User: The target is the Fe-S cluster assembly iron-binding protein IscA from the Terrabacteria group, possibly a single domain of it: MIEVTPDAKELFQSVEHPEGTVLRLDPVLDQETGQTQVGIAAGEPKADDQVIEHAGESLLHIAAPVSEALDGATINVVDTPEGPAIGIAPPETGPSENGPGGQG

The starting nanobody is: QVQLQESGGGLVQAGGSLRLSCAASGYIKSIALTAWYRQAPGKEREFVAAIYKLGGTSYADSVKGRFTISRDNAKNTVYLQMNSLKPEDTAVYYCAALALGEPFLENYWGQGTQVTVSS

This is the structural model for those sequences.
Amino acid sequence: MIEVTPDAKELFQSVEHPEGTVLRLDPVLDQETGQTQVGIAAGEPKADDQVIEHAGESLLHIAAPVSEALDGATINVVDTPEGPAIGIAPPETGPSENGPGGQG
Amino acid sequence: QVQLQESGGGLVQAGGSLRLSCAASGYIKSIALTAWYRQAPGKEREFVAAIYKLGGTSYADSVKGRFTISRDNAKNTVYLQMNSLKPEDTAVYYCAALALGEPFLENYWGQGTQVTVSS
């Protein structure tokens, strides 16, 4: 499951989108690198989406592959040199790995 | 599509005040957040202040207490009130909006307005 900060919920709450669509966090192809990234776009809801709600209303759908790949991550609002953006922060609890001495 | 046009820049003495305007046109209902950025010669563009469509605001530490971002919904215009200006505030100020485009949530930028603060 992906979590969403209050600031990001406020942002999604304010975005108008075409009737019959939802905002979705989806894979998107980066044209410059040819690699798949994630983006937010208006699209059709899917039955296996993770749904983020506020006061009983749907704010954001997260495509199931994205929700699984980014399990435990947090969606927030960030300010970048390229402009304001939606950021994805990793889970605070990283892997419990030690260095080569982890015999145990 | 969203179009943004800044205005209100100019020359002002240190300690003075200036109000910038960012007028939005096009599909303005898709704007979720409007922000001001600035870029001084030889520096990277930096965040100044933002206002969410629903009223939340944020500010860079360097301008807190001196700058105020606000919005007039009737005029579809976001303002940056800049008080206690310093020579270090000299930059081109840009308006940016995070808005739903076709089909992605993406940034739209104005052309910039020059602010020059003399000592």
């Amino acid at each position: 499951m992906i979590e969403v900060t209050p600031d990001a919920k406020e942002l999604f709450q304010s975005v108008e989108h075409p009737e019959g669509t939802v905002l979705r966090l989806d894979p998107v192809l980066d044209q410059e690198t040819g690699q798949t990234q994630v983006g937010i776009a208006a699209g059709e809801p899917k039955a296996d989406d993770q749904v983020i709600e506020h006061a009983g209303e749907s704010l954001l759908h997260i495509a199931a592959p994205v929700s699984e790949a980014l399990d435990g991550a947090t969606i927030n609002v960030v300010d970048t040199p390229e402009g304001p953006a939606i950021g994805i922060a990793p889970p605070e609890t990283g892997p419990s790995e030690n260095g080569p001495g982890g015999q145990g | 599509q969203v179009q943004l046009q800044e205005s209100g820049g100019g020359l002002v003495q240190a300690g003075g005040s200036l109000r910038l305007s960012c007028a939005a046109s096009g599909y303005i209902k898709s704007i979720a957040l409007t922000a001001w950025y600035r870029q001084a010669p030889g520096k990277e563009r930096e965040f100044v202040a933002a206002i969410y469509k629903l009223g939340g605001t944020s500010y860079a530490d360097s301008v807190k207490g001196r700058f105020t971002i606000s919005r007039d919904n009737a005029k579809n215009t976001v303002y940056l009130q800049m008080n206690s200006l310093k020579p270090e505030d000299t930059a081109v100020y840009y308006c940016a909006a995070l808005a739903l485009g076709e089909p992605f949530l993406e940034n739209y930028w104005g052309q910039g307005t020059q602010v020059t603060v003399s000592s």

Where do they meet?

Reply: With each chain numbered sequentially, the nanobody's CDR1 and CDR2 loops face a target helix bearing E10, L11 and S14. CDR3 runs along the target strand containing I40, and framework residues cover the target's D79 to P84 stretch. These structures and all the binding effects, however plausible, are computed rather than measured.

User: What does A to N at position 32 do?

Reply: Predicted binding is reduced. In CDR1, A32 rests against target L11, and the asparagine variant has no reliable placement, so contacts cannot explain the loss.

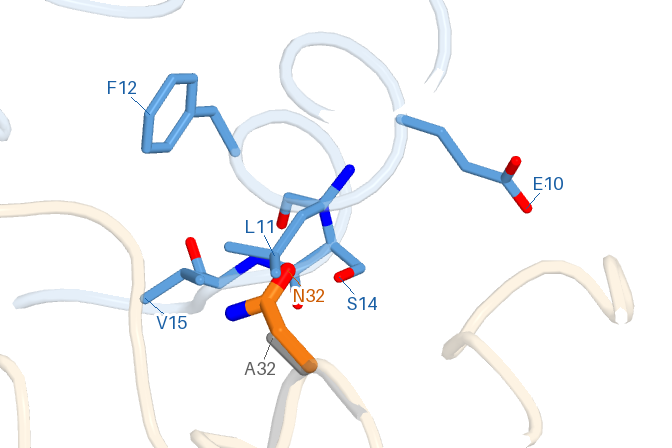
A to N at position 32, overlaid on the earlier pose near target L11 and S14, with the old side chain gray, the new one orange and target residues blue. In every panel, a dashed line is a polar contact in that particular model; the text goes by what most predictions agree on, which may be fewer bonds.

User: And L to I at position 54?

Reply: This is predicted to impair binding. L54 in CDR2 lies across target E10, Q13 and S14. The variant's pose is uncertain, but isoleucine branches nearer the backbone and may fit that helix less well.

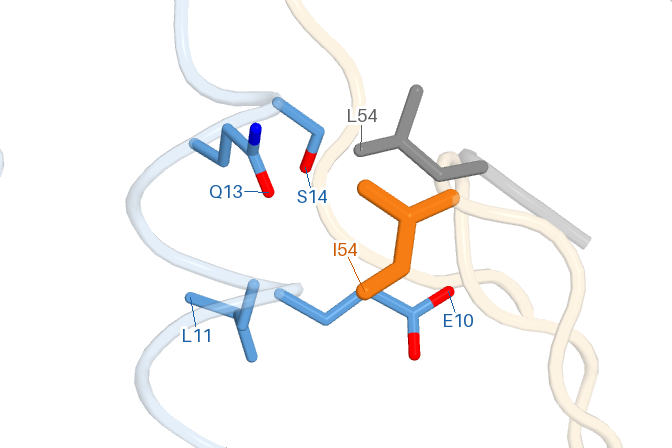
L to I at position 54, overlaid on the earlier pose beside target E10, Q13 and S14.

User: What about K to Y at position 53?

Reply: Predicted binding is weaker. K53 touches target S14 and hydrogen-bonds to its backbone. No dependable pose emerges with tyrosine, whose rigid ring may be unable to mimic the flexible, charged lysine.

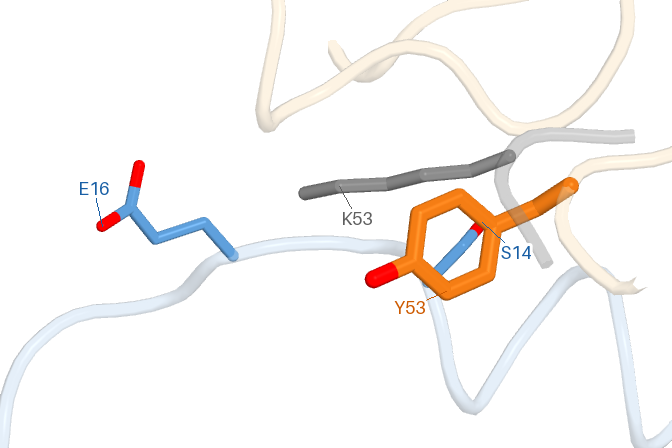
K to Y at position 53, with target S14 and E16.

User: How does L to N at position 54 fare?

Reply: The modelled interface deteriorates, and the new contacts are unclear. Since both polar asparagine and nonpolar isoleucine fall short, leucine's shape probably matters against the target helix. The starting nanobody remains the working design.

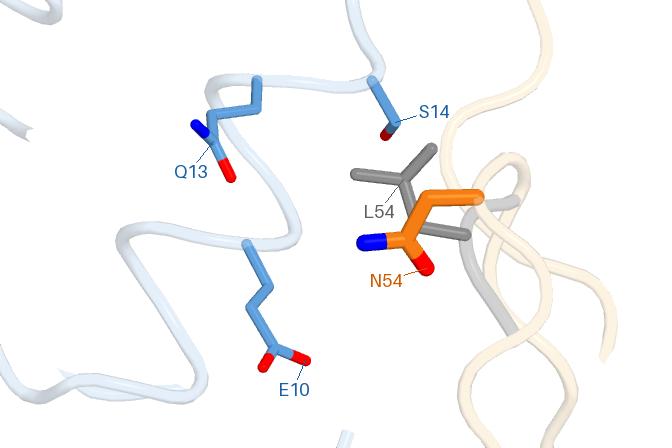
L to N at position 54, with target E10, Q13 and S14.

User: What happens with L to F at position 105?

Reply: Predicted binding is much stronger, and this variant becomes the working design. L105 in CDR3 contacts only target I40, through packing and a backbone hydrogen bond. Phenylalanine reaches target L11, F12, V15, I40 and I86, apparently filling a hydrophobic pocket between helix and strands.

Elsewhere, binder Y37 moves its hydrogen bond from the target's T80 backbone to D79, and binder R45 bonds to the target's P81 backbone. Binder L100 trades target H17 for I40, while binder K29 leaves target E16.

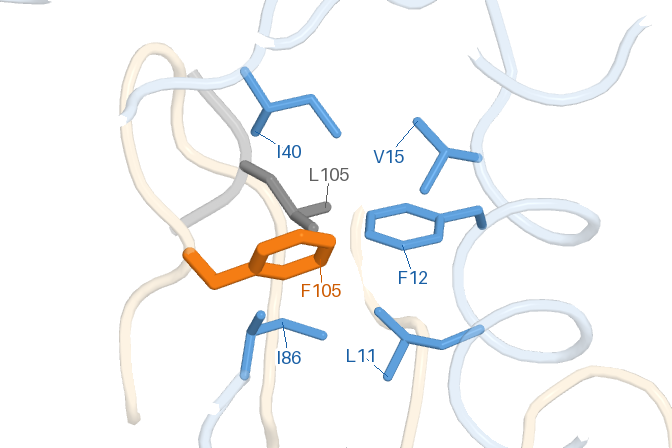
L to F at position 105, with target L11, F12, V15, I40 and I86.

User: And F to V at position 105?

Reply: Predicted binding is sharply reduced. The variant cannot be placed with confidence, but valine is probably too short to span the pocket from target I40 to F12 as the ring does.

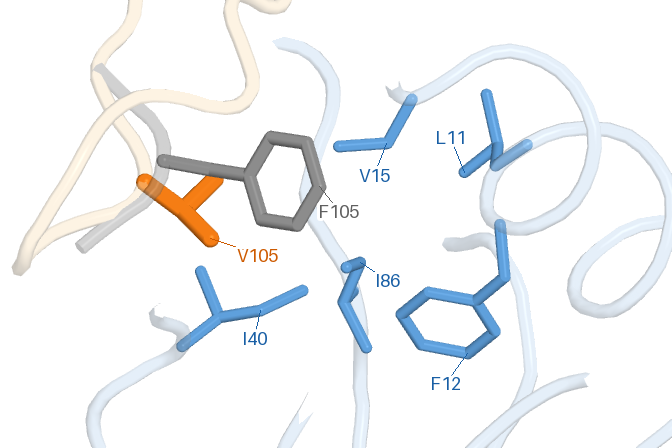
F to V at position 105, among target L11, F12, I40 and I86.

User: Next door, what does F to L at position 104 do?

Reply: It is predicted to diminish binding greatly. F104 covers target V28, Q37 and G39, whereas the leucine variant has no clear pose. Glycine lacks a side chain, so the strand surface there may suit a broad, flat ring.

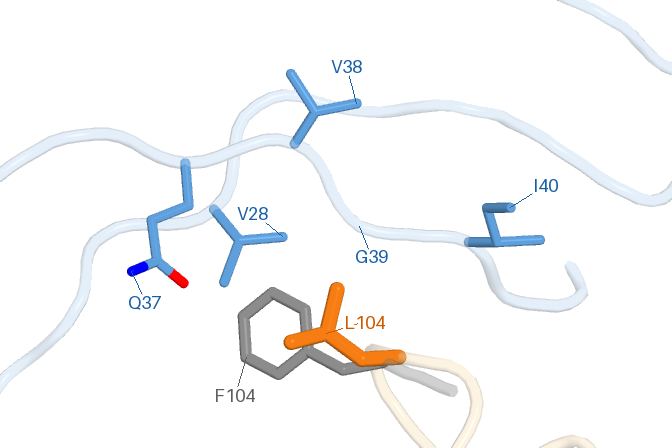
F to L at position 104, with target V28, Q37 and G39.

User: How about Y to H at position 52?

Reply: Predicted binding is essentially unchanged. Both rings lie against target D7, E10 and L11. Histidine loses target V77 but adds a hydrogen bond to D7, perhaps an even trade. The working design keeps tyrosine at this CDR2 position.

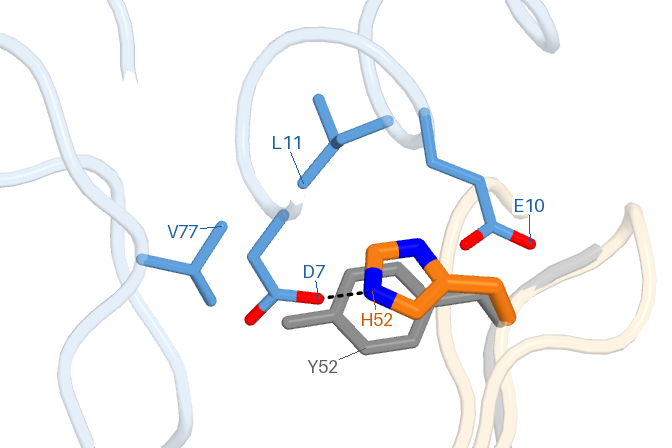
Y to H at position 52, with target D7, E10, L11 and V77.

User: What follows from L to W at position 33?

Reply: The modelled interface deteriorates badly. L33 in CDR1 sits between target L11 and P84. Tryptophan may be too bulky for that gap, though there is no trustworthy pose to confirm it.

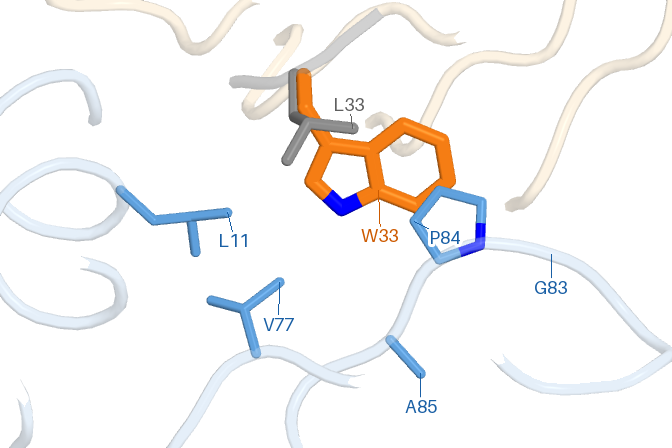
L to W at position 33, overlaid on the earlier pose near target L11 and P84.

User: And L to T at position 100?

Reply: Predicted binding stays about level. L100 in CDR3 touches target I40, while threonine touches V15 instead, and binder E102 gains a hydrogen bond to the target's A42 backbone. A smaller, more polar residue seems tolerable, but the change is not carried forward.

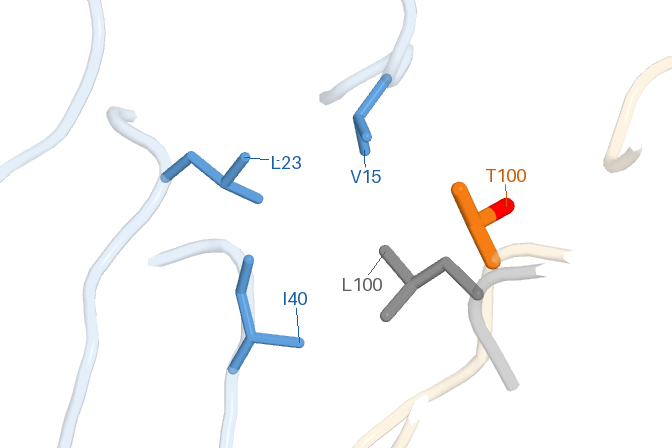
L to T at position 100, with target V15, L23 and I40.

User: What about L to I at position 100?

Reply: Predicted binding is weaker. Isoleucine exchanges target I40 for L11 and V15, and the same E102 hydrogen bond appears. These contacts do not explain the loss, and branching alone cannot, because threonine branches at the same point.

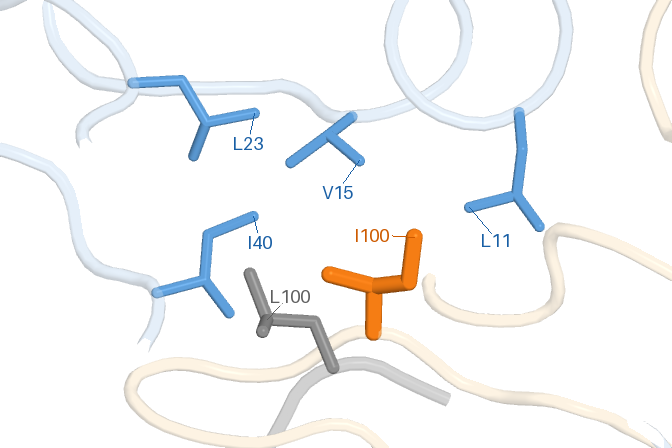
L to I at position 100, with target L11, V15 and I40.

User: How does F to M at position 104 fare?

Reply: It is predicted to impair binding severely, leaving the pose unresolved. Like leucine, methionine is hydrophobic but has no ring, which suggests that the surface at target V28, Q37 and G39 needs more than a greasy side chain.

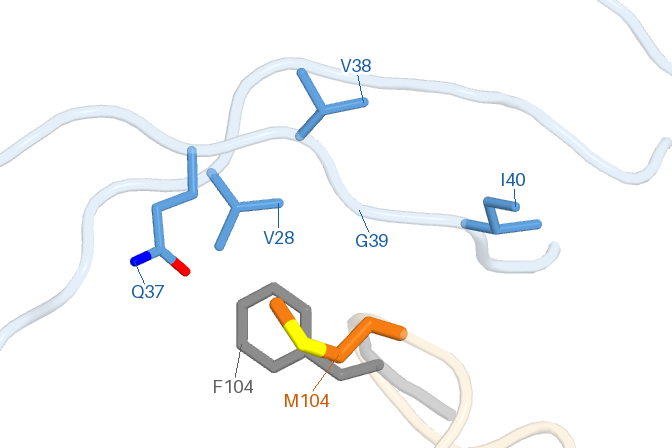
F to M at position 104, with target V28, Q37 and G39.

User: What does S to R at position 58 do?

Reply: Predicted binding is improved, and the change joins F105 in the working design. S58 in CDR2 makes no consistent contact, while the long, positive arginine forms a salt bridge with target D79, a likely source of the gain.

Binder Y37 switches from target D79 back to the T80 backbone. Binder A32 also gains contact with target S14, and binder Y52 bonds to the target's D7 backbone. In exchange, binder L98 loses target A85, and binder W109 loses a hydrogen bond to the target's E82 backbone.

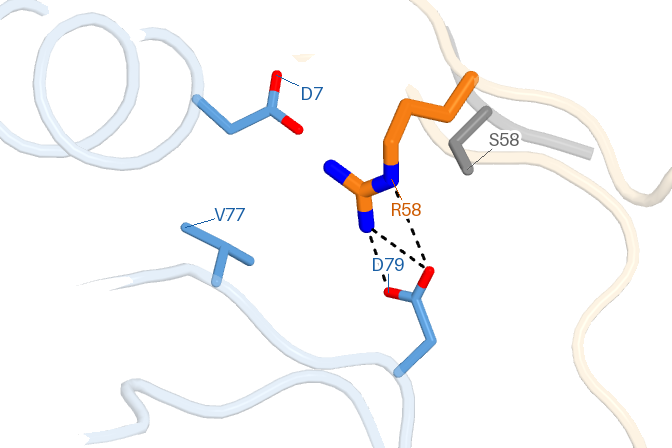
S to R at position 58, with target D7, V77 and D79.

User: And N to Y at position 107?

Reply: Predicted binding is far weaker. N107 in CDR3 tucks against target G83 and hydrogen-bonds to the P84 backbone. Where the variant sits is uncertain, but a large ring could crowd that turn and forfeit the bond.

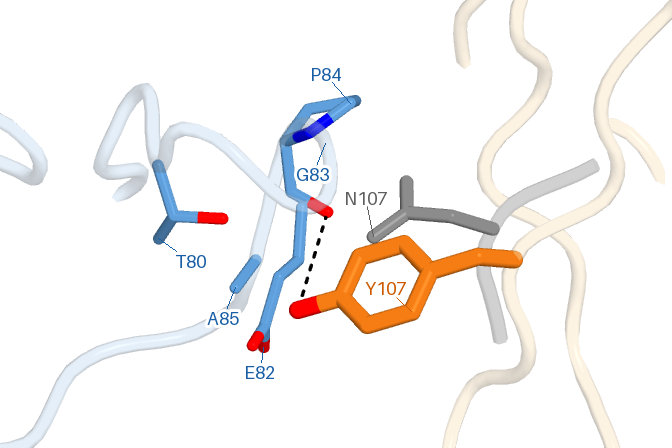
N to Y at position 107, with target E82, G83 and P84.

User: With R58 present, what does F to L at position 104 do?

Reply: Predicted binding is reduced. Leucine keeps contact with target Q37 but loses V28 and G39, supporting the idea that the ring's breadth matters. F104 stays.

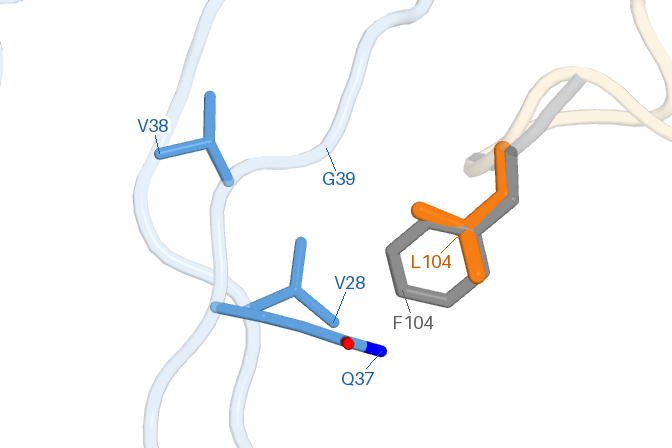
F to L at position 104, beside target V28, Q37, V38 and G39.

User: And A to N at position 32 in this working design?

Reply: Here it is predicted to boost binding, so it is kept. Alanine touches target L11 and S14. Asparagine retains L11 and hydrogen-bonds to both the side chain and the backbone of S14. Binder Y52 also shifts its bond from the backbone of target D7 to its side chain.

The same change is unfavorable in the starting nanobody. Perhaps F105 and R58 now hold the binder where the amide can pair with S14, though their separate roles in this are untested.

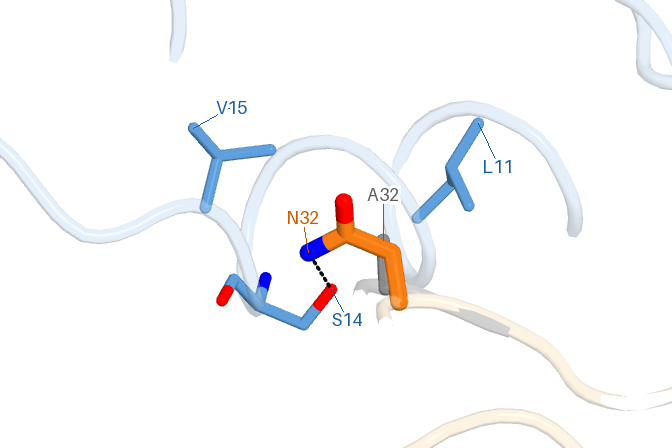
A to N at position 32, with target L11, S14 and V15.

User: What happens with Y to W at position 52?

Reply: The modelled interface deteriorates sharply. Y52 hydrogen-bonds to target D7 and lies along E10 and L11, while tryptophan yields no credible pose. As the smaller histidine is tolerated, excess bulk is a plausible cause.

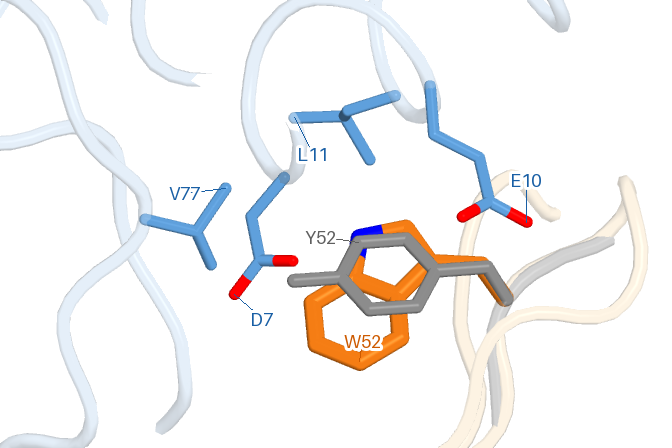
Y to W at position 52, overlaid on the earlier pose near target D7, E10 and L11.

User: How about P to Y at position 103?

Reply: Predicted binding is about the same. Either CDR3 residue touches target V28 and pairs backbone to backbone with target I40. Tyrosine picks up target A41 as binder E102 loses it, so the effects may cancel. The working design keeps proline.

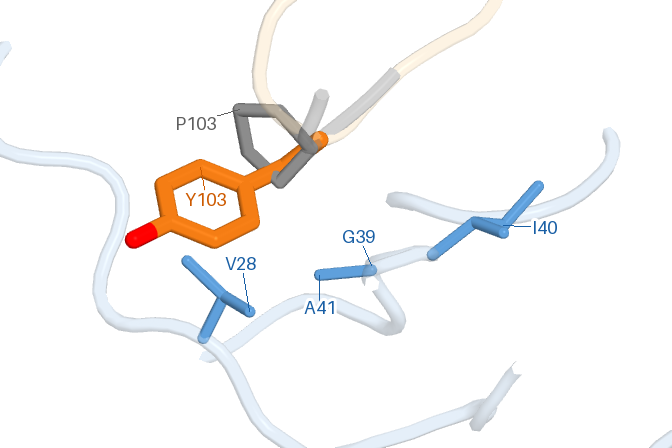
P to Y at position 103, with target V28, I40 and A41.

User: Which design ranks best overall?

Reply: The one combining L to F at position 105, S to R at position 58 and A to N at position 32. Its interface is confidently modelled, and its predicted binding is much stronger than the starting nanobody's.

Its sequence is: QVQLQESGGGLVQAGGSLRLSCAASGYIKSINLTAWYRQAPGKEREFVAAIYKLGGTRYADSVKGRFTISRDNAKNTVYLQMNSLKPEDTAVYYCAALALGEPFFENYWGQGTQVTVSS

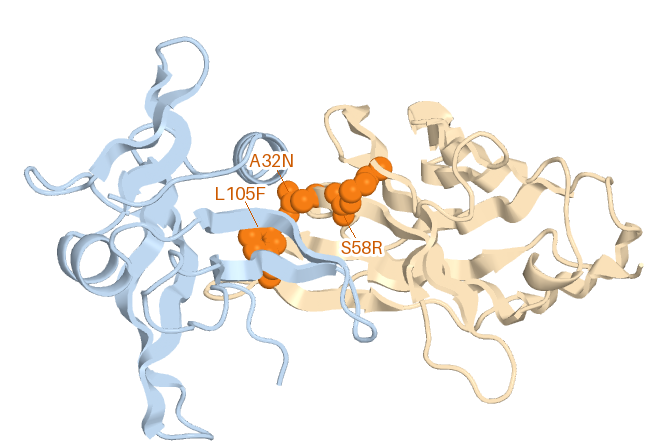
The whole final complex, with the target pale blue, the binder pale orange and side chains that differ from the start as orange spheres.

User: What does this target want from a binder?

Reply: The predictions favor aromatic anchors in CDR3: F105 in the pocket of target L11, F12, V15, I40 and I86, and F104 over target V28, Q37 and G39. Beside them, position 103 pairs with the target's I40 backbone and accepts proline or tyrosine.

Around that core, they favor well-placed polar groups. In the best design, binder R58 forms salt bridges with target D7 and D79, and binder K53 forms one with target E16. Binder N107 bonds to the target's P84 backbone, and binder N32 to target S14, a benefit seen only with F105 and R58 present. Against the helix, the predictions prefer leucine at binder position 54 and tyrosine or histidine at 52.

They argue against giving up the rings at binder positions 104 and 105, and against tryptophan at 33 or 52 and tyrosine at 53 or 107. Even isoleucine in place of leucine at 54 or 100 is predicted to impair binding, so shape appears to matter alongside hydrophobicity.